User: How can a small helical binder grip a surface where aromatic and greasy side chains lie among charged arginines? The target is a gamma-glutamylcyclotransferase family protein from Gemmiger, or possibly one domain of it, and the design is a 91-residue minibinder.

Target: MMTTNLYLAYGSNLNLSQMHYRCPTAKVVGYTYLPDRKLVFRGSSMGSYLTLDEAPGAYPGVPCGVFEITERDLMFLDLYEGYPRFYRRGTVPVDHIWDVRTRQELSLPCGKMAMVYLMRSGHDLGQPAESYWQTCKQGYTDFGFDPQFLERARLDSQPQ

Starting binder: SEEEEYRRFLKRLLDEFLQDLENTLGRAQVMARSIEELASRIEKDKEAVSEEFREIARDVKEKSRELRELVRDDPERAKEIAREILRELGF

Here is the predicted structure of the unmutated complex.
């Protein structure tokens, strides 16, 4: 059985320089959209970071980079993400993947599943630190994503 | 070798920690805990690494707990300790 898995990045790991540094064996497969979720910043007085809230009906949803990762990459990602204390793992179906360069849809076997990190509950909406924001913005540029998704997330993440 | 890979991974976590101290303290706290976890794993890996390196890992583990405590209250001291760890690792 193949031990590599698909991983969806929707935050700072979209930054390809950062992702290559963290996981040198990870490979970019393409990008997708994750429906029924919205992108928000959540955290604490120590800082806010991207996560996904449920948003039934949201379409096309959140743009995500699709990476093929090894078990060793997963171990490193868990350490970077603070799993399981800060982020937990989820699994989502991936029905469509597009090539980053050509923007054309890749031919895929059906039934593809991908891992995604989801922030644990109990964190309030909040604004990102500037460096984290800029890292995510560069990731959006790296994947050719519409920056309005990221700007909307910031607007939606006003502290209460 | 396995020991060399562990040194490089600890370095990567420490580099992230130092960057996070300047920008995002919550991430720095996460990184300090991750450094502690990796150091603990290295300390226990008698088959892959030398006793000398396991002693370094034990010291890194203890210092990373100190890092986690200092992130909010004394980030300049936290920087000093992180750089001490890097020097112990040969960087």
């Amino acid at each position: 059985m193949m031990t590599t898995n698909l991983y969806l990045a929707y935050g700072s790991n979209l930054n390809l320089s950062q992702m290559h540094y963290r996981c040198p064996t990870a490979k970019v497969v393409g990008y997708t959209y994750l429906p029924d979720r919205k992108l928000v910043f959540r955290g604490s007085s120590m800082g806010s970071y991207l996560t996904l809230d449920e948003a039934p009906g949201a379409y096309p949803g959140v743009p995500c980079g699709v990476f093929e990762i090894t078990e060793r990459d997963l171990m490193f990602l868990d350490l970077y993400e603070g799993y399981p204390r800060f982020y937990r793992r989820g699994t989502v179906p991936v029905d469509h993947i597009w090539d980053v360069r050509t923007r054309q849809e890749l031919s895929l076997p059906c039934g593809k599943m991908a891992m995604v990190y989801l922030m644990r509950s109990g964190h309030d909406l909040g604004q990102p630190a500037e460096s984290y924001w800029q890292t995510c913005k560069q990731g959006y540029t790296d994947f050719g994503f519409d920056p309005q998704f990221l700007e909307r997330a910031r607007l939606d993440s006003q502290p209460q | 070798s396995e020991e060399e890979e562990y040194r490089r991974f600890l370095k990567r976590l420490l580099d992230e920690f130092l960057q996070d101290l300047e920008n995002t303290l919550g991430r720095a706290q996460v990184m300090a805990r991750s450094i502690e976890e990796l150091a603990s794993r290295i300390e226990k890996d008698k088959e892959a690494v030398s006793e000398e390196f396991r002693e370094i890992a034990r010291d890194v583990k203890e210092k990373s707990r100190e890092l986690r405590e200092l992130v909010r209250d004394d980030p300049e001291r936290a920087k000093e300790i992180a750089r001490e760890i890097l020097r112990e690792l040969g960087f």

Model: It has to cover the nonpolar patches without stranding charged groups away from water or a partner. The starting design approaches with its first two helices and the loop between them. All structures and binding effects here are computed, and none has been tested experimentally.

User: What does Phe9Glu do in the binder's first helix?

Model: The predicted effect is strongly negative. Phe9 rests against the target's Phe76, Leu79 and Tyr80, whereas the mutant cannot be placed on the target with confidence. A carboxylate is probably a poor substitute for a ring on such a greasy patch.

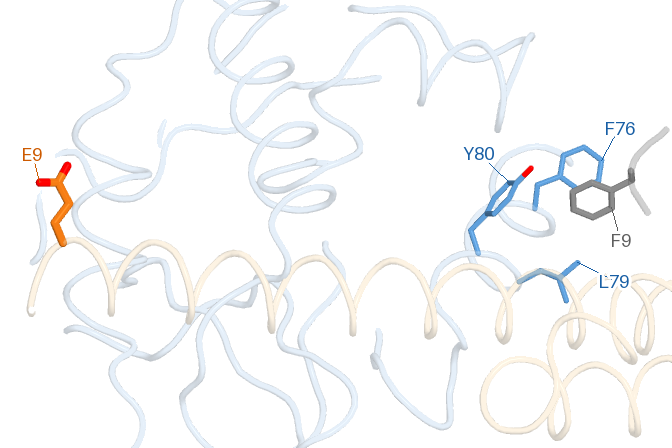
Phe9Glu overlaid on the earlier design's pose near target Phe76, Leu79 and Tyr80, with the old side chain gray, the new one orange and target residues blue. Dashes in these pictures mark polar contacts in a single prediction; the text counts only contacts that most of the models share.

User: And Glu37Asp, in the second helix?

Model: It scores above the starting design and becomes the running best. Glu37 only grazes the target's Leu79, while Asp37 forms a salt bridge with the target's Arg85. The shorter side chain seems to position the same charge more usefully. The binder's Phe9 also trades target Leu79 for Arg72, and its Arg12 reaches target Pro24.

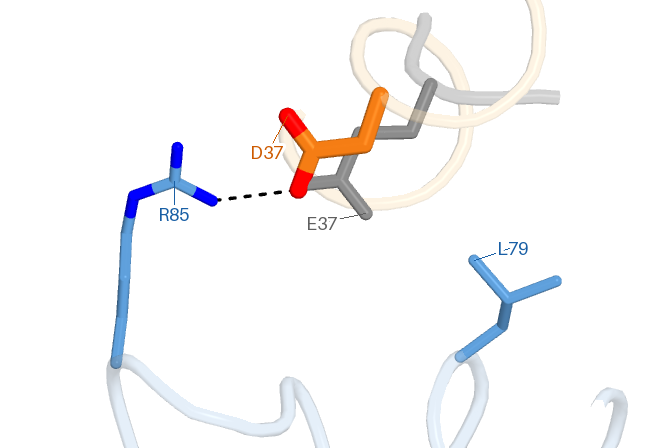
Glu37Asp with target Leu79 and Arg85.

User: What about Leu25Ile, at the start of that helix?

Model: Computed binding goes down, so Leu25 stays. Both isomers touch the target's Met46, but the mutant loses hydrogen bonds from binder Thr24 to target Tyr49 and between the backbones of binder Gly26 and Met46. Branching close to the backbone may disturb this turn.

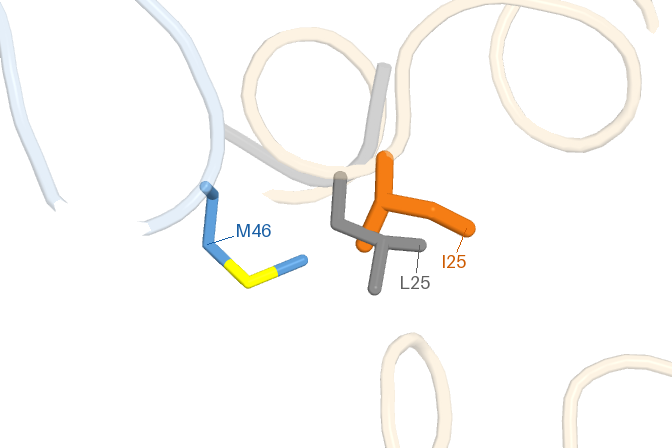
Leu25Ile beside target Met46.

User: How does Asp15Glu fare in the first helix?

Model: It scores below the running best and is dropped. Either acid hydrogen bonds to the target's Tyr21, so the contacts do not explain the difference.

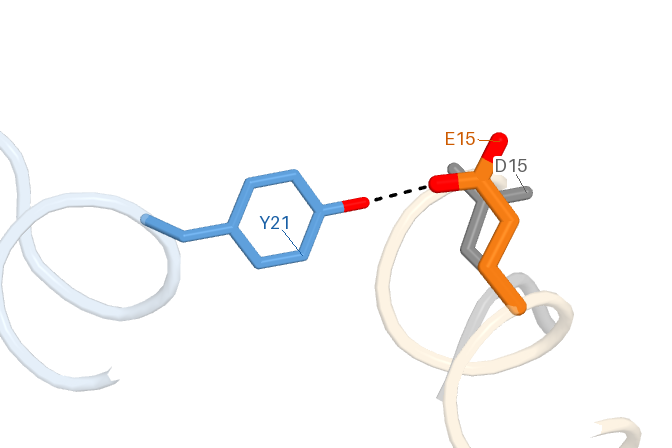
Asp15Glu with target Tyr21.

User: What happens with Met31Asp in the second helix?

Model: It is predicted to be strongly deleterious. Met31 lies against the target's Tyr80, while Asp31 finds no lasting partner. The binder's Arg12, Leu13 and Asp15 also lose contacts with target Pro24, Leu79 and Tyr21, respectively. A short, charged side chain probably leaves the ring poorly covered and unsettles the neighboring helix.

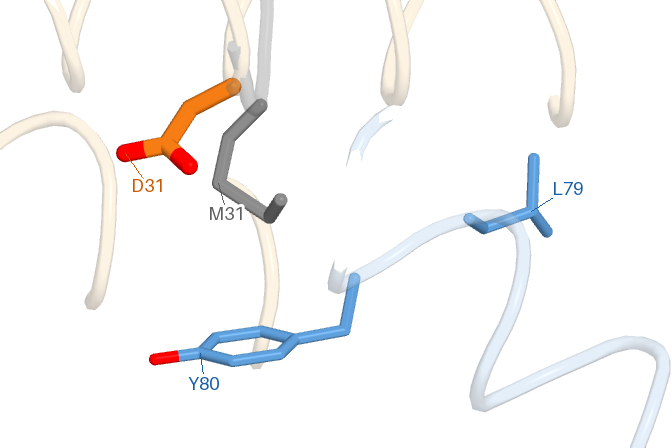
Met31Asp near target Leu79 and Tyr80.

User: And Met31Phe?

Model: The predicted effect is negative, though less severe, and Met31 is retained. Phenylalanine still meets the target's Tyr80, but the binder's turn rearranges: Thr24 loses its hydrogen bond to target Tyr49, while Leu25 gains a backbone hydrogen bond there and touches target Ser131. Together, these mutants suggest a need for a side chain that is both nonpolar and flexible.

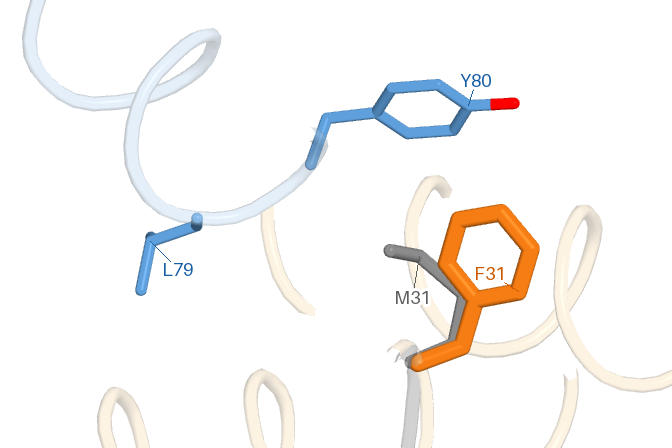
Met31Phe near target Leu79 and Tyr80.

User: What does Glu5Ala do near the binder's amino terminus?

Model: Computed binding falls, and the mutation is discarded. Glu5 lies along the target's Arg72 and forms a salt bridge with it, whereas alanine hardly reaches it. Binder Val30 also loses target Phe86, although binder Thr24 gains target Ala129. Removing a long, oppositely charged neighbor of the arginine plausibly accounts for the drop.

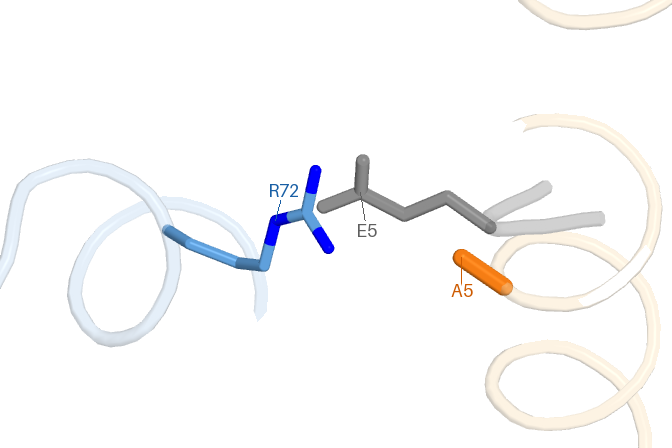
Glu5Ala with target Arg72.

User: How about Val30Ile in the second helix?

Model: This mutation is predicted to be beneficial and joins Asp37 in the running best. Both residues sit against the target's Phe86. With no new partner appearing, the likely explanation is that the extra carbon fills the space beside the ring more snugly.

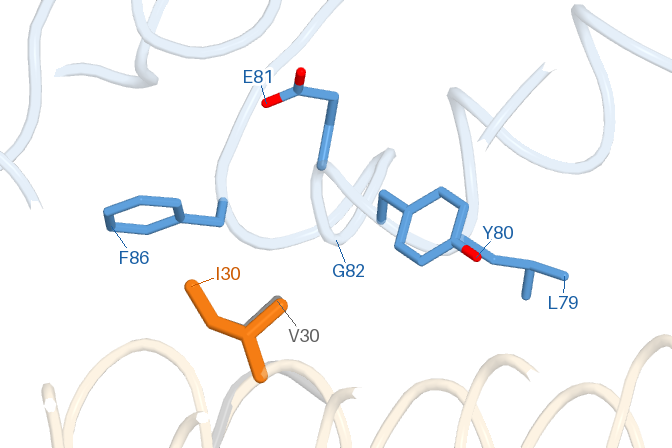
Val30Ile among target Leu79, Tyr80, Glu81, Gly82 and Phe86.

User: And its neighbor, Gln29Glu?

Model: The mutant scores below the running best, so Gln29 remains. Either side chain only brushes the target's Met46, but the hydrogen bond from binder Thr24 to target Tyr49 disappears. How the added charge would cause that is unclear.

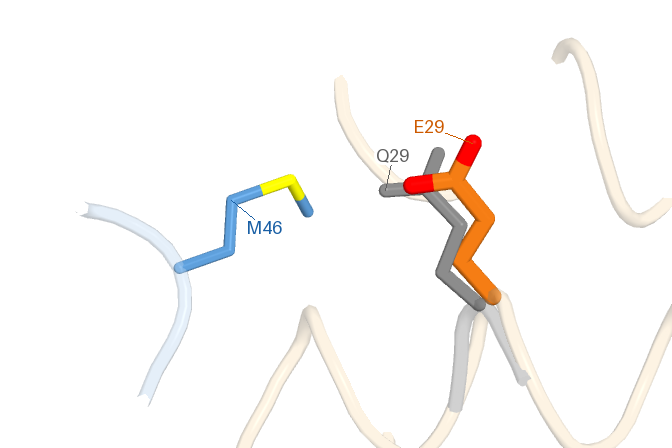
Gln29Glu beside target Met46.

User: What does Leu25His do?

Model: Computed binding drops sharply, and leucine stays. His25 makes no steady contact with the target, giving up leucine's hold on Met46. That methionine also loses its backbone hydrogen bond with binder Gly26 and its contact with the binder's own Arg72. A polar ring appears to suit this spot poorly.

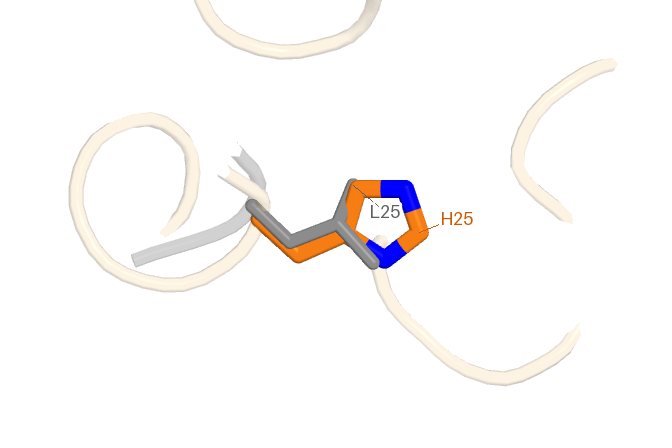
Leu25His with the old binder overlaid on the new pose, where no target residue is near enough to draw.

User: What about Glu16Leu in the first helix?

Model: The predicted effect is positive, and Leu16 enters the running best. Glu16 forms a salt bridge with the target's Arg22 and touches Tyr80. Leucine gives up the bridge but nestles among target Tyr21, Phe76 and Tyr80, while binder Arg12 comes to rest against Arg22. Covering these rings is apparently worth more than the ion pair, perhaps because a carboxylate pays to shed water in such surroundings.

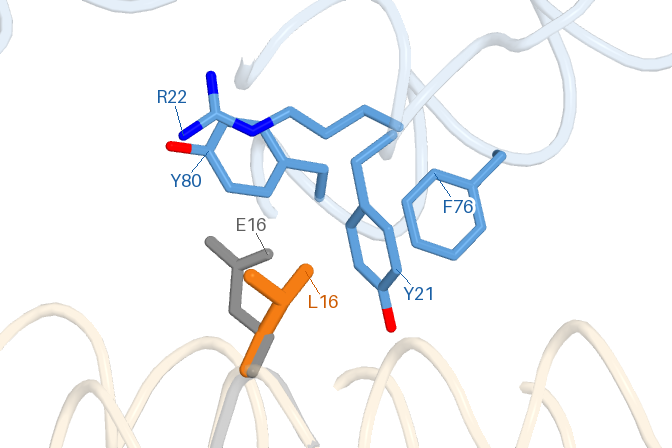
Glu16Leu with target Tyr21, Arg22, Phe76 and Tyr80.

User: And Thr24Gln, in the loop between the helices?

Model: It scores far below the running best and is set aside. Thr24 hydrogen bonds to the target's Tyr49, whereas glutamine lies against target Tyr132 instead. Binder Arg12 and Asp15 also lose their respective contacts with target Arg22 and Tyr21. The turn seems to need a hydrogen-bonding group held close to the backbone.

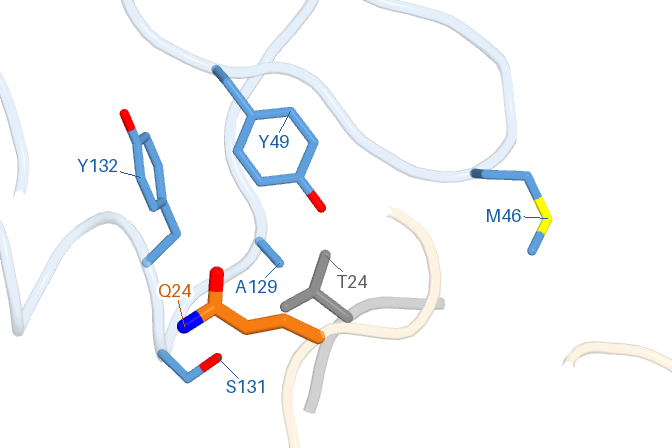
Thr24Gln among target Met46, Tyr49, Ala129, Ser131 and Tyr132.

User: How does Leu25His behave now that Leu16 is present?

Model: It is again predicted to be strongly deleterious, so Leu25 stays. Histidine does touch the target's Met46 this time, but binder Glu5 loses target Arg72, and binder Arg12 loses both its packing against target Arg22 and its hydrogen bond to that residue's backbone. Across the mutants here, merely reaching Met46 is insufficient, and leucine's shape may help seat the whole binder.

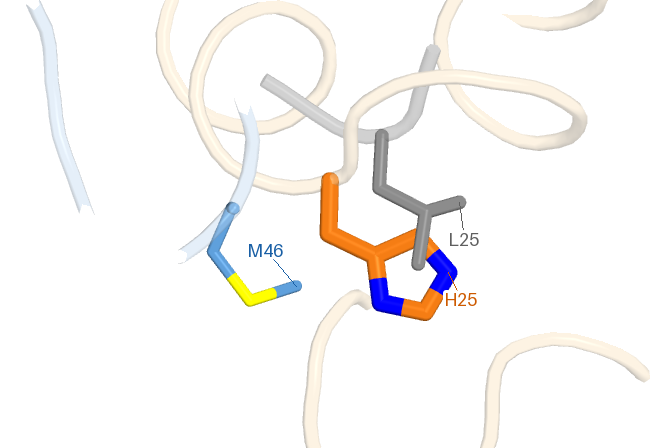
Leu25His beside target Met46.

User: And Gln29Glu on this background?

Model: Here it is predicted to be neutral, leaving the running best unchanged. Gln29 now leans on the target's Met46, while glutamate only skims it. That contact appears to matter little, although the acid brings no predicted gain on either background.

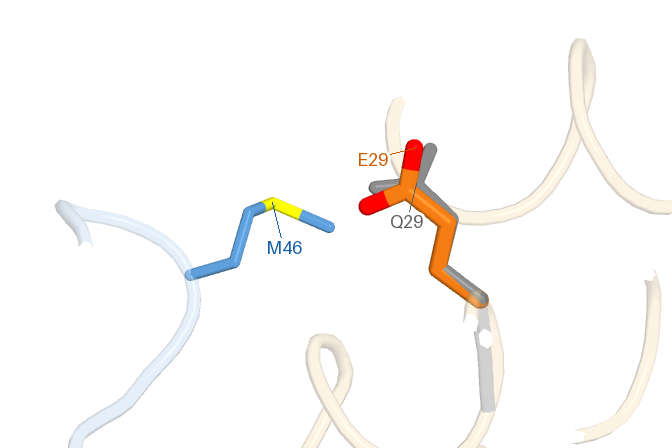
Gln29Glu with target Met46.

User: What does Glu5Ile do?

Model: The predicted effect is strongly negative, and Glu5 is kept. Isoleucine lies against the target's Arg72, as glutamate does. Binder Arg27 gains a hydrogen bond to target Tyr80, but binder Arg12 loses its packing on target Arg22, and binder Thr24 its bond to target Tyr49. The alanine and isoleucine results suggest that an acid suits this position. However, the running best shows no salt bridge here, so the contacts explain the drop only partly.

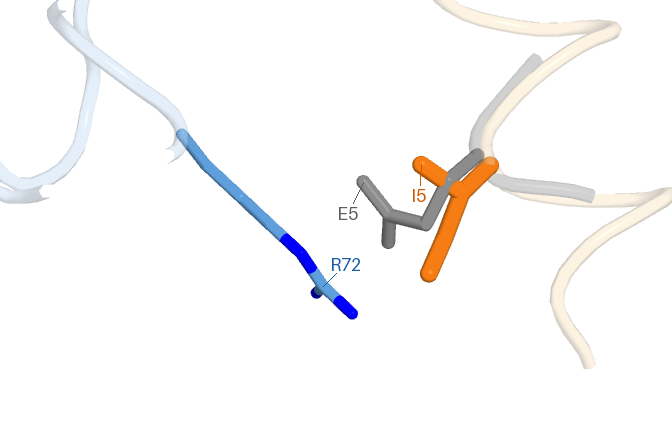
Glu5Ile beside target Arg72.

User: What about Asp15Ile?

Model: Computed binding is essentially unchanged, and Asp15 stays. Isoleucine scarcely touches the target's Tyr21, so aspartate's hydrogen bond to it is lost. Since glutamate keeps that bond yet scores lower on an earlier background, the bond is probably not decisive.

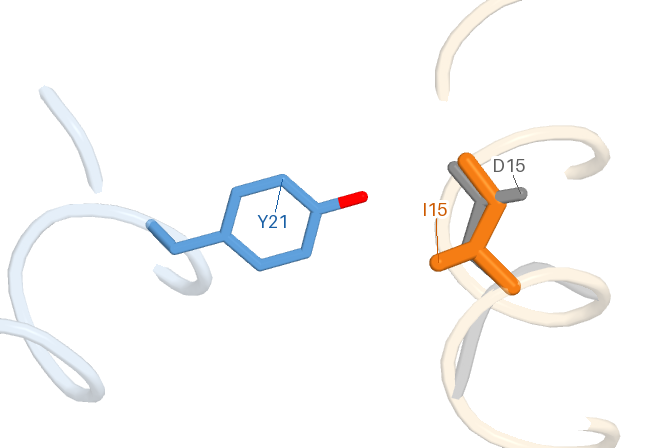
Asp15Ile with target Tyr21.

User: And Leu18Ile, also in the first helix?

Model: It scores level with the running best and is not carried forward. Neither residue has a persistent target contact, which fits a conservative swap away from the interface.

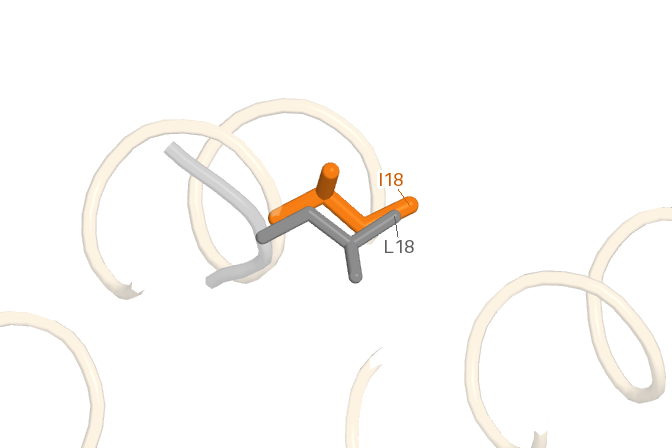
Leu18Ile, with no target residue close enough to show.

User: Which design comes out best overall?

Model: The one combining Glu37Asp, Val30Ile and Glu16Leu. It scores far above the starting design, and its interface is predicted with confidence.

Final binder: SEEEEYRRFLKRLLDLFLQDLENTLGRAQIMARSIEDLASRIEKDKEAVSEEFREIARDVKEKSRELRELVRDDPERAKEIAREILRELGF

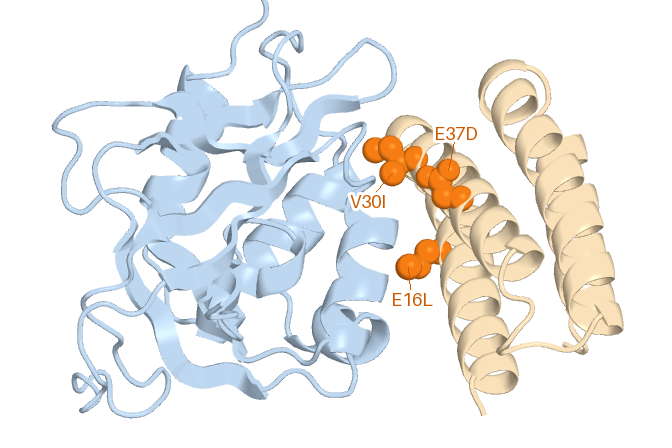
The whole final complex, with the target pale blue, the binder pale orange and side chains that differ from the start as orange spheres.

User: So what does this target want from a binder?

Model: The predictions favor nonpolar cover for the target's Tyr21, Phe76, Leu79, Tyr80 and Phe86. On the binder, that means an aromatic ring at position 9, leucine at 16, isoleucine at 30 and flexible methionine at 31. Binder Leu13 and Leu38 also line this surface, though their contributions are untested.

At the turn, the models prefer Thr24 and Leu25, with Thr24 hydrogen bonding to target Tyr49 and the backbone of binder Gly26 pairing with target Met46. Acids are favored at the edges, with binder Asp37 bridging to target Arg85 and binder Glu5 beside target Arg72. Binder positions 15, 18 and 29 each tolerate a substitution, but none shows a predicted gain.

The predictions argue against acids at binder positions 9, 16 and 31, a rigid ring at 31, alanine or isoleucine at 5, and glutamate at 15. They also disfavor reshaping the turn with glutamine at 24, or with isoleucine or histidine at 25.